User: How does this starting nanobody sit on its target, a P27 family phage terminase small subunit from Bacillota?

Target: MNKTDKRRKAKEILEIAKRYGVQENFFFATTFERYVVQLDMLDKLEKVIKKEGTLVEKEYVKGRKNLVANPAIAEYNKTTTSANGTITTLMKIIDSIKESDADAAKELMEFIQGQKC

Starting nanobody: QVQLQESGGGLVQAGGSLRLSCAASGNISSIDVTGWYRQAPGKERELVASIGKLGIIVYADSVKGRFTISRDNAKNTVYLQMNSLKPEDTAVYYCAAMSLRGPPPGPSIIDFFQYWGQGTQVTVSS

Co-folded model of the target and the binder:
């Protein structure tokens, strides 16, 4: 799934949540906004890597330059892991509302999990 | 670093209205959520309302339908319009803000907010 698809999926999660008022739950709201922040960070890191490349020059010793992994790659991998954890947390929050709003929980969970029948 | 400055508190009779303002300065681009808390004498500080950059709004049940949170991005200011005020709304009202770019804070909702104003007194008389 490319970056545009992830942003479109996030927007649709919010639209589904609004139909049921789920975004009024503080933990849902802040976890969802954290996910969007993480997607913005991934977009910026991808642009840095595209511009600078996956290997960059670093001078550990005066007058000598080495090719090393771009530090943005490590940050990209960490942010990807955090975003996956944030979605897992969001699914747990959605699951916790099943007792009070089964229709909301069902539609949100089905959408997040890839919408397979 | 973010600084938050509240204004608009005061004394009002029951049924009246007040509008609180929270002006942000400093590293305002790091703010992802701004909210209002209140603390009555002898009580714990409680969330009243919050608004995120995406326009997602949360209200405490006790204020739904009476209070409205809004944001003016050009002025870096968040407002709390308080209508139909009750004596129970008497409290110090604090503006608070959080960044979602770091690791999650501690388990308490109040721990989520890293930046706090000094508070403004709202007193609702009978």
């Amino acid at each position: 799934m490319n970056k545009t698809d992830k942003r479109r999926k996030a927007k649709e999660i919010l639209e589904i949540a609004k139909r049921y008022g789920v975004q009024e739950n503080f933990f849902f709201a802040t976890t969802f906004e954290r996910y969007v922040v993480q997607l913005d960070m991934l977009d910026k890191l991808e642009k840095v890597i595209k511009k600078e490349g996956t290997l960059v020059e670093k001078e550990y010793v005066k007058g000598r330059k080495n090719l090393v992994a771009n530090p943005a790659i490590a940050e990209y991998n960490k942010t990807t892991t955090s975003a996956n954890g944030t979605i897992t947390t969001l699914m747990k929050i959605i699951d916790s509302i099943k007792e009070s709003d089964a229709d909301a929980a069902k539609e949100l969970m089905e959408f997040i999990q890839g919408q397979k029948c | 670093q973010v600084q938050l400055q509240e204004s608009g508190g005061g004394l009002v009779q029951a049924g009246g209205s007040l509008r609180l303002s929270c002006a942000a300065s400093g590293n305002i681009s790091s703010i992802d959520v701004t909210g209002w808390y209140r603390q009555a004498p002898g009580k714990e500080r409680e969330l009243v309302a919050s608004i995120g950059k995406l326009g997602i709004i949360v209200y405490a049940d006790s204020v739904k339908g009476r209070f409205t949170i809004s944001r003016d991005n050009a002025k870096n200011t968040v407002y709390l319009q308080m209508n139909s005020l009750k004596p129970e709304d008497t409290a110090v009202y604090y503006c608070a803000a959080m960044s979602l770019r770091g690791p999650p804070p501690g388990p308490s909702i109040i721990d989520f907010f890293q930046y706090w104003g000094q508070g403004t007194q709202v007193t609702v008389s009978s």

Model: It lies against a mostly helical surface. With each chain numbered sequentially, CDR2 residues L54, I56 and V58 cover a patch including the target's L14, F26, A29, F32, E33 and V36. CDR3 contacts the target's F26, F27, T30, E33 and R34. In the framework, L47 rests on the target's F26, and K64 forms a salt bridge with its E24. All structures and binding outcomes here are computed predictions, not laboratory measurements.

User: What does D32W/P104D do? The binder's D32, in CDR1, grazes the target's E33 and V37, while P104, in CDR3, rests against R34.

Model: The design ranks far lower, and no reliable pose emerges. A bulky tryptophan or the loss of proline's rigidity could be responsible, but their effects cannot be separated. The starting design remains the template, the best so far, on which each new design is built.

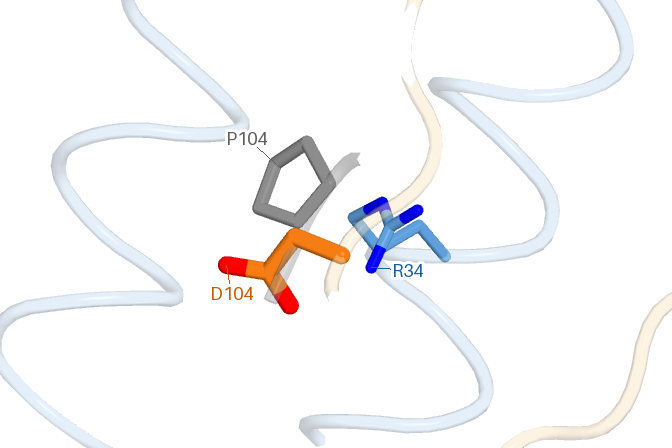
P104D beside the target's R34, with the variant laid onto the earlier pose, the old side chain gray, the new one orange and target residues blue. The close-ups each come from a single predicted structure, whose polar contacts are dashed; the text follows the consensus of the predictions, so the two can differ.

User: And I56L? This CDR2 isoleucine touches the target's L14, Q23, A29, F32 and E33.

Model: The modelled interaction gets stronger, so I56L enters the template. Leucine keeps those contacts except F32. Since it gains none, the advantage may lie in shape: leucine branches farther from the backbone and may fit more comfortably.

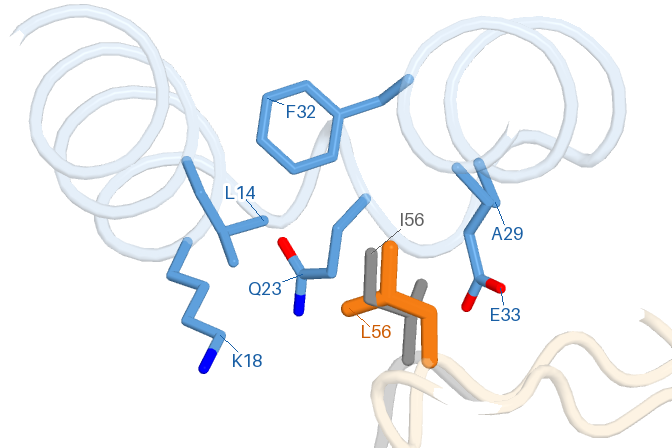
I56L among the target's L14, K18, Q23, A29, F32 and E33.

User: In CDR2, K53 makes a backbone hydrogen bond to the target's E33. What happens with K53V?

Model: It is predicted to improve binding and is carried forward. Valine only brushes the target's E33 and V37, but the binder's L56 gains a backbone hydrogen bond to E33 while losing touch with Q23. The benefit may come from how the loop settles.

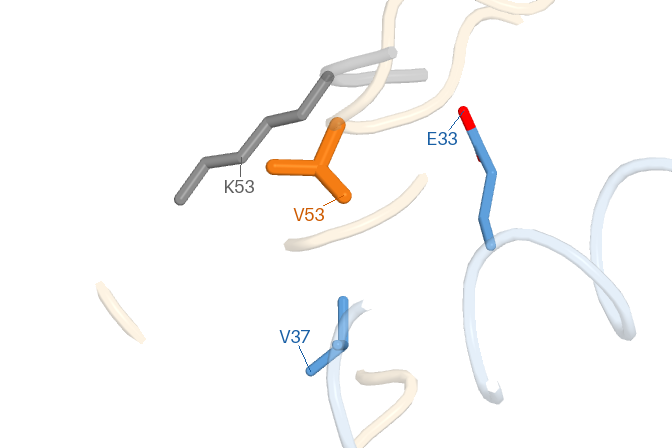
K53V near the target's E33 and V37.

User: What about V33L in CDR1, where valine sits against the target's T30?

Model: The ranking is essentially unchanged, and the template keeps valine. Leucine also touches T30, while the binder's L100 loses its backbone hydrogen bond to the target's R34. The extra carbon seems to offer no net advantage.

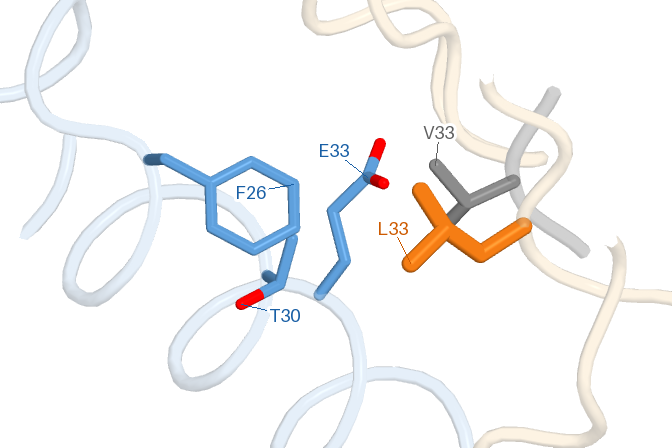
V33L with the target's F26, T30 and E33.

User: How does I110L/F112E fare in CDR3? I110 contacts the target's F27, and F112 has no consistent contact in this template.

Model: This design is predicted to bind better and becomes the template. L110 keeps F27 and also reaches the target's I93, while E112 makes no lasting contact. Wider hydrophobic packing could help, as could a polar residue at an apparently exposed position, but neither replacement is tested alone.

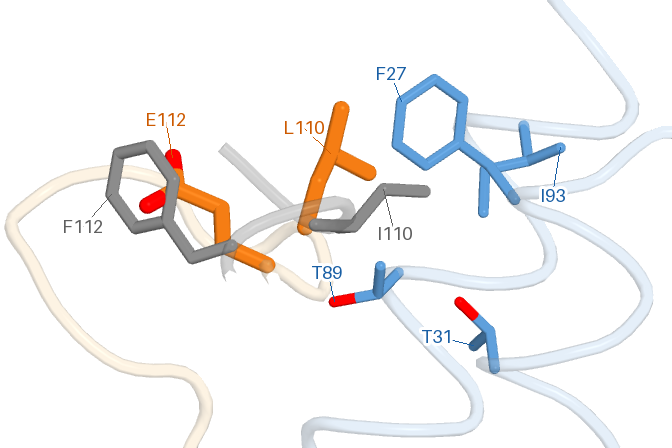
I110L/F112E with the target's F27, T31, T89 and I93.

User: And L56F? The leucine touches the target's L14, A29 and E33, with a backbone hydrogen bond to E33.

Model: The modelled interaction gets much weaker, so leucine stays. Phenylalanine adds the target's Q23 and F32, and the binder's P104 meets S82. However, position 56 loses its hydrogen bond, and the binder's L54 loses F32. The ring probably displaces the loop, so touching more residues need not mean fitting better.

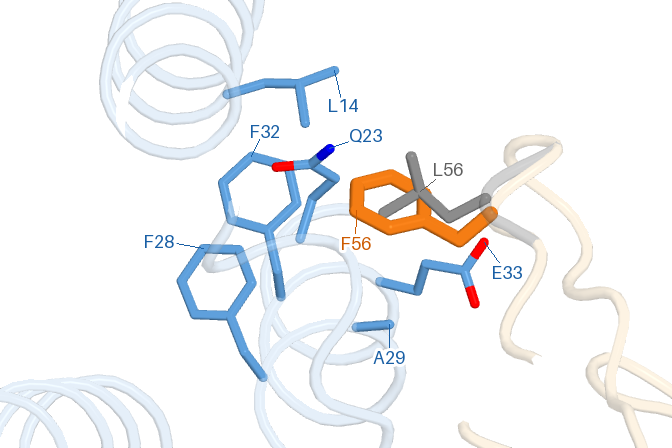
L56F among the target's L14, Q23, F28, A29, F32 and E33.

User: G102, in CDR3, hydrogen-bonds through its backbone to the target's R34. What does G102N change?

Model: Predicted binding is about the same, and glycine is retained. Asparagine makes the same bond, which needs no particular side chain.

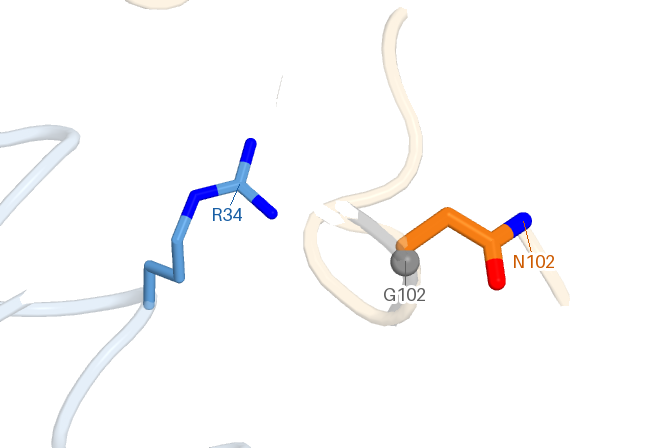
G102N beside the target's R34.

User: What about F113R? This CDR3 phenylalanine lies against the target's F26.

Model: It is predicted to impair binding severely and is dropped. The aromatic contact disappears, and arginine puts a positive charge near the target's positive R34. Lost packing and repulsion probably outweigh a new backbone hydrogen bond from the binder's G102 to the target's Q38.

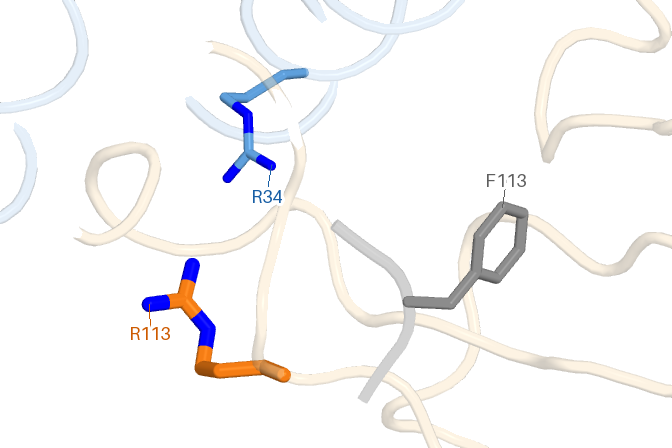
F113R near the target's R34, with the old binder laid onto the new pose.

User: How does L54V/D111L compare? L54 touches the target's F32, E33 and V36 and bonds to E33 through its backbone. D111, in CDR3, forms a salt bridge with R34.

Model: It ranks lower, leaving the template as it is. V54 keeps its hold on E33 and V36 but misses F32, and L111 trades the salt bridge for packing against the target's T30. The binder's V53 gains a backbone hydrogen bond to E33, while G102 loses its own to R34. Either replacement could account for the decline.

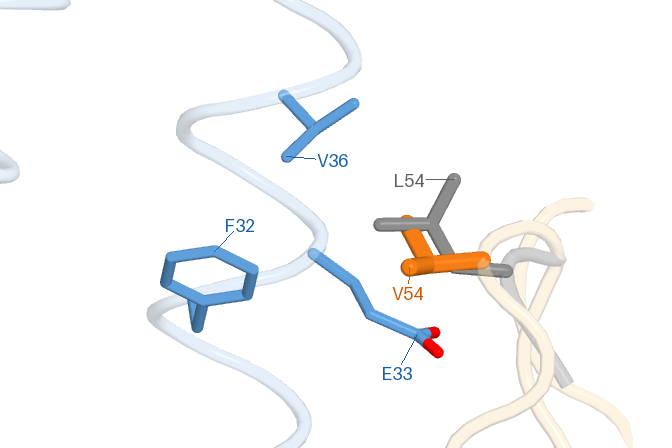
L54V with the target's F32, E33 and V36.

User: And L100M? This CDR3 leucine contacts the target's E33, R34 and V37, with a backbone hydrogen bond to R34.

Model: The design is predicted to bind much worse, so L100 remains. Methionine keeps the bond and the E33 and R34 contacts but exchanges V37 for the target's T30. Branched leucine may fill this spot better than a flexible chain, though that modest shift hardly explains so large a drop.

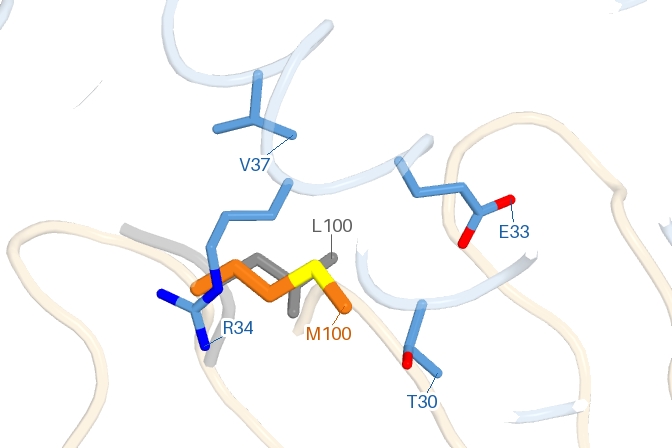
L100M among the target's T30, E33, R34 and V37.

User: What happens with I109G/D111L in CDR3? I109 has no persistent contact here, and D111 has its salt bridge with the target's R34.

Model: The modelled interaction gets stronger, and both replacements join the template. G109 skims the target's T89, while L111 lies against T30 and R34, whose side chain has a hydrocarbon stretch. The binder's V53 and G55 gain backbone hydrogen bonds to the target's E33, and R101 gains V37, although L54 loses F32.

Glycine may let the loop accommodate leucine. Since D111L also appears in the lower-ranking L54V/D111L, its partner evidently matters, and neither replacement earns sole credit.

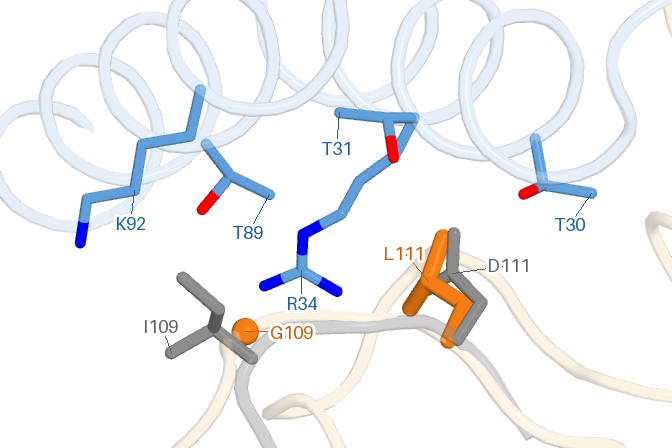
I109G/D111L with the target's T30, T31, R34, T89 and K92.

User: With that leucine against the target's T30 and R34, what does L111Y do?

Model: The design ranks far lower, and leucine is kept. Tyrosine touches and hydrogen-bonds to R34 but leaves T30. The binder's G55 loses its bond to the target's E33, and R101 loses V37 and M41. The larger ring probably unsettles both loops.

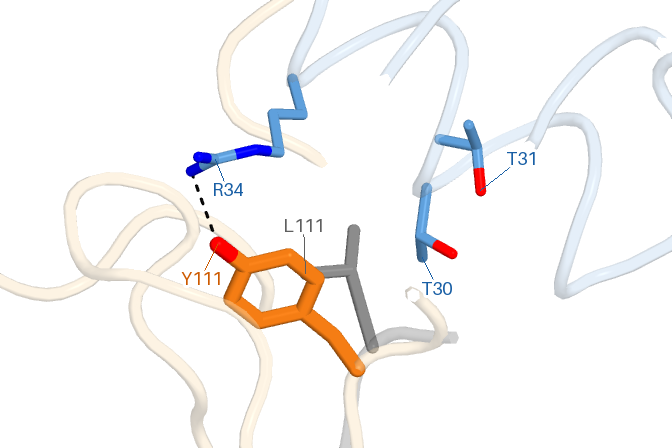
L111Y beside the target's T30, T31 and R34.

User: And G52D in CDR2, where glycine only just reaches the target's E33?

Model: Predicted binding is far worse, with no dependable pose, so G52 stays. Aspartate would plausibly crowd the loop and put a negative charge beside the negative E33.

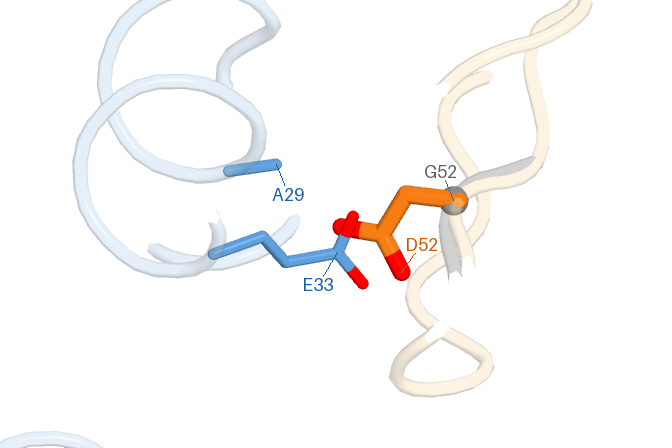
G52D near the target's A29 and E33, with the variant laid onto the earlier pose.

User: What about V53K/R101L? V53 has a backbone hydrogen bond to the target's E33, and R101, in CDR3, lies along V37 and M41.

Model: The modelled interaction holds roughly steady, and the template is unchanged. K53 keeps the bond, while L101 retains V37 but not M41. Valine's earlier advantage may depend on its surroundings, or the two replacements may offset each other.

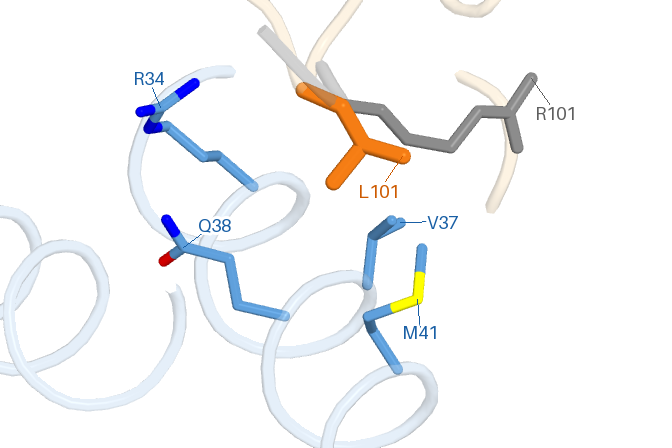
R101L with the target's R34, V37, Q38 and M41.

User: How does L56D/F113Y fare? L56 touches the target's L14, A29 and E33 and bonds to E33, while F113 rests on F26.

Model: The pair is predicted to impair binding greatly, yields no trustworthy pose and is set aside. Aspartate in a largely hydrophobic patch beside E33 is a likely cause, but tyrosine's added hydroxyl could also contribute.

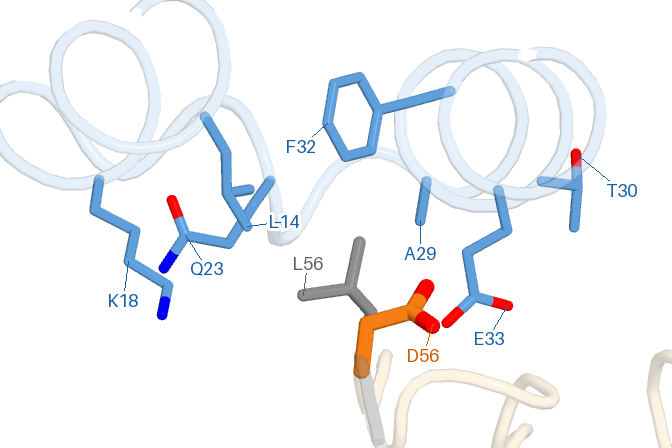
L56D among the target's L14, K18, Q23, A29, T30, F32 and E33, with the variant laid onto the earlier pose.

User: And G102L, at the glycine whose backbone bonds to the target's R34?

Model: It ranks about level with the template, which keeps glycine. The bond persists, and the binder's M98 gains contact with the target's T30. As with asparagine, the backbone seems to matter more than the side chain.

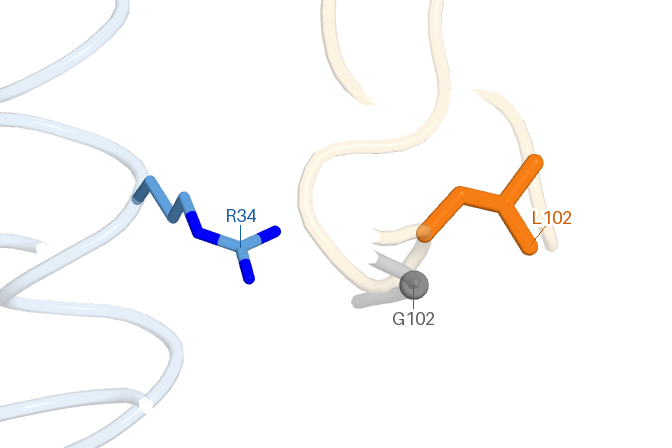
G102L beside the target's R34.

User: Which design is best overall?

Model: The one carrying K53V/I56L/I109G/I110L/D111L/F112E. It is predicted to bind far better than the start, and its interface is modelled with confidence.

Final nanobody: QVQLQESGGGLVQAGGSLRLSCAASGNISSIDVTGWYRQAPGKERELVASIGVLGLIVYADSVKGRFTISRDNAKNTVYLQMNSLKPEDTAVYYCAAMSLRGPPPGPSGLLEFQYWGQGTQVTVSS

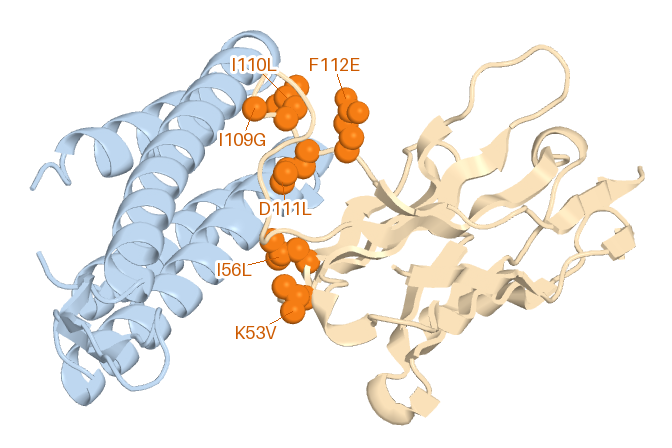
The whole final complex, with the target pale blue, the binder pale orange and side chains that differ from the start as orange spheres.

User: What does this target want from a binder?

Model: The predictions favor closely fitting hydrophobic side chains supported by backbone hydrogen bonds. Leucine suits binder position 56 against the target's L14 and A29, and position 100 against E33 and R34. The best design also has L54 on V36, L110 on F27 and I93, and L111 on T30 and R34, though these are less cleanly isolated. The target's F26 is covered by the binder's F113, L47, S50 and V58.

Binder residues 53 to 56 offer backbone bonds to the target's E33, residues 100 and 102 do so to R34, and K64 pairs with E24. Glycine is favored over aspartate at 52, whereas 102 tolerates asparagine or leucine. The predictions argue against aromatic rings at 56 and 111, methionine at 100, arginine at 113 and, probably, acidic side chains close to the target's E33.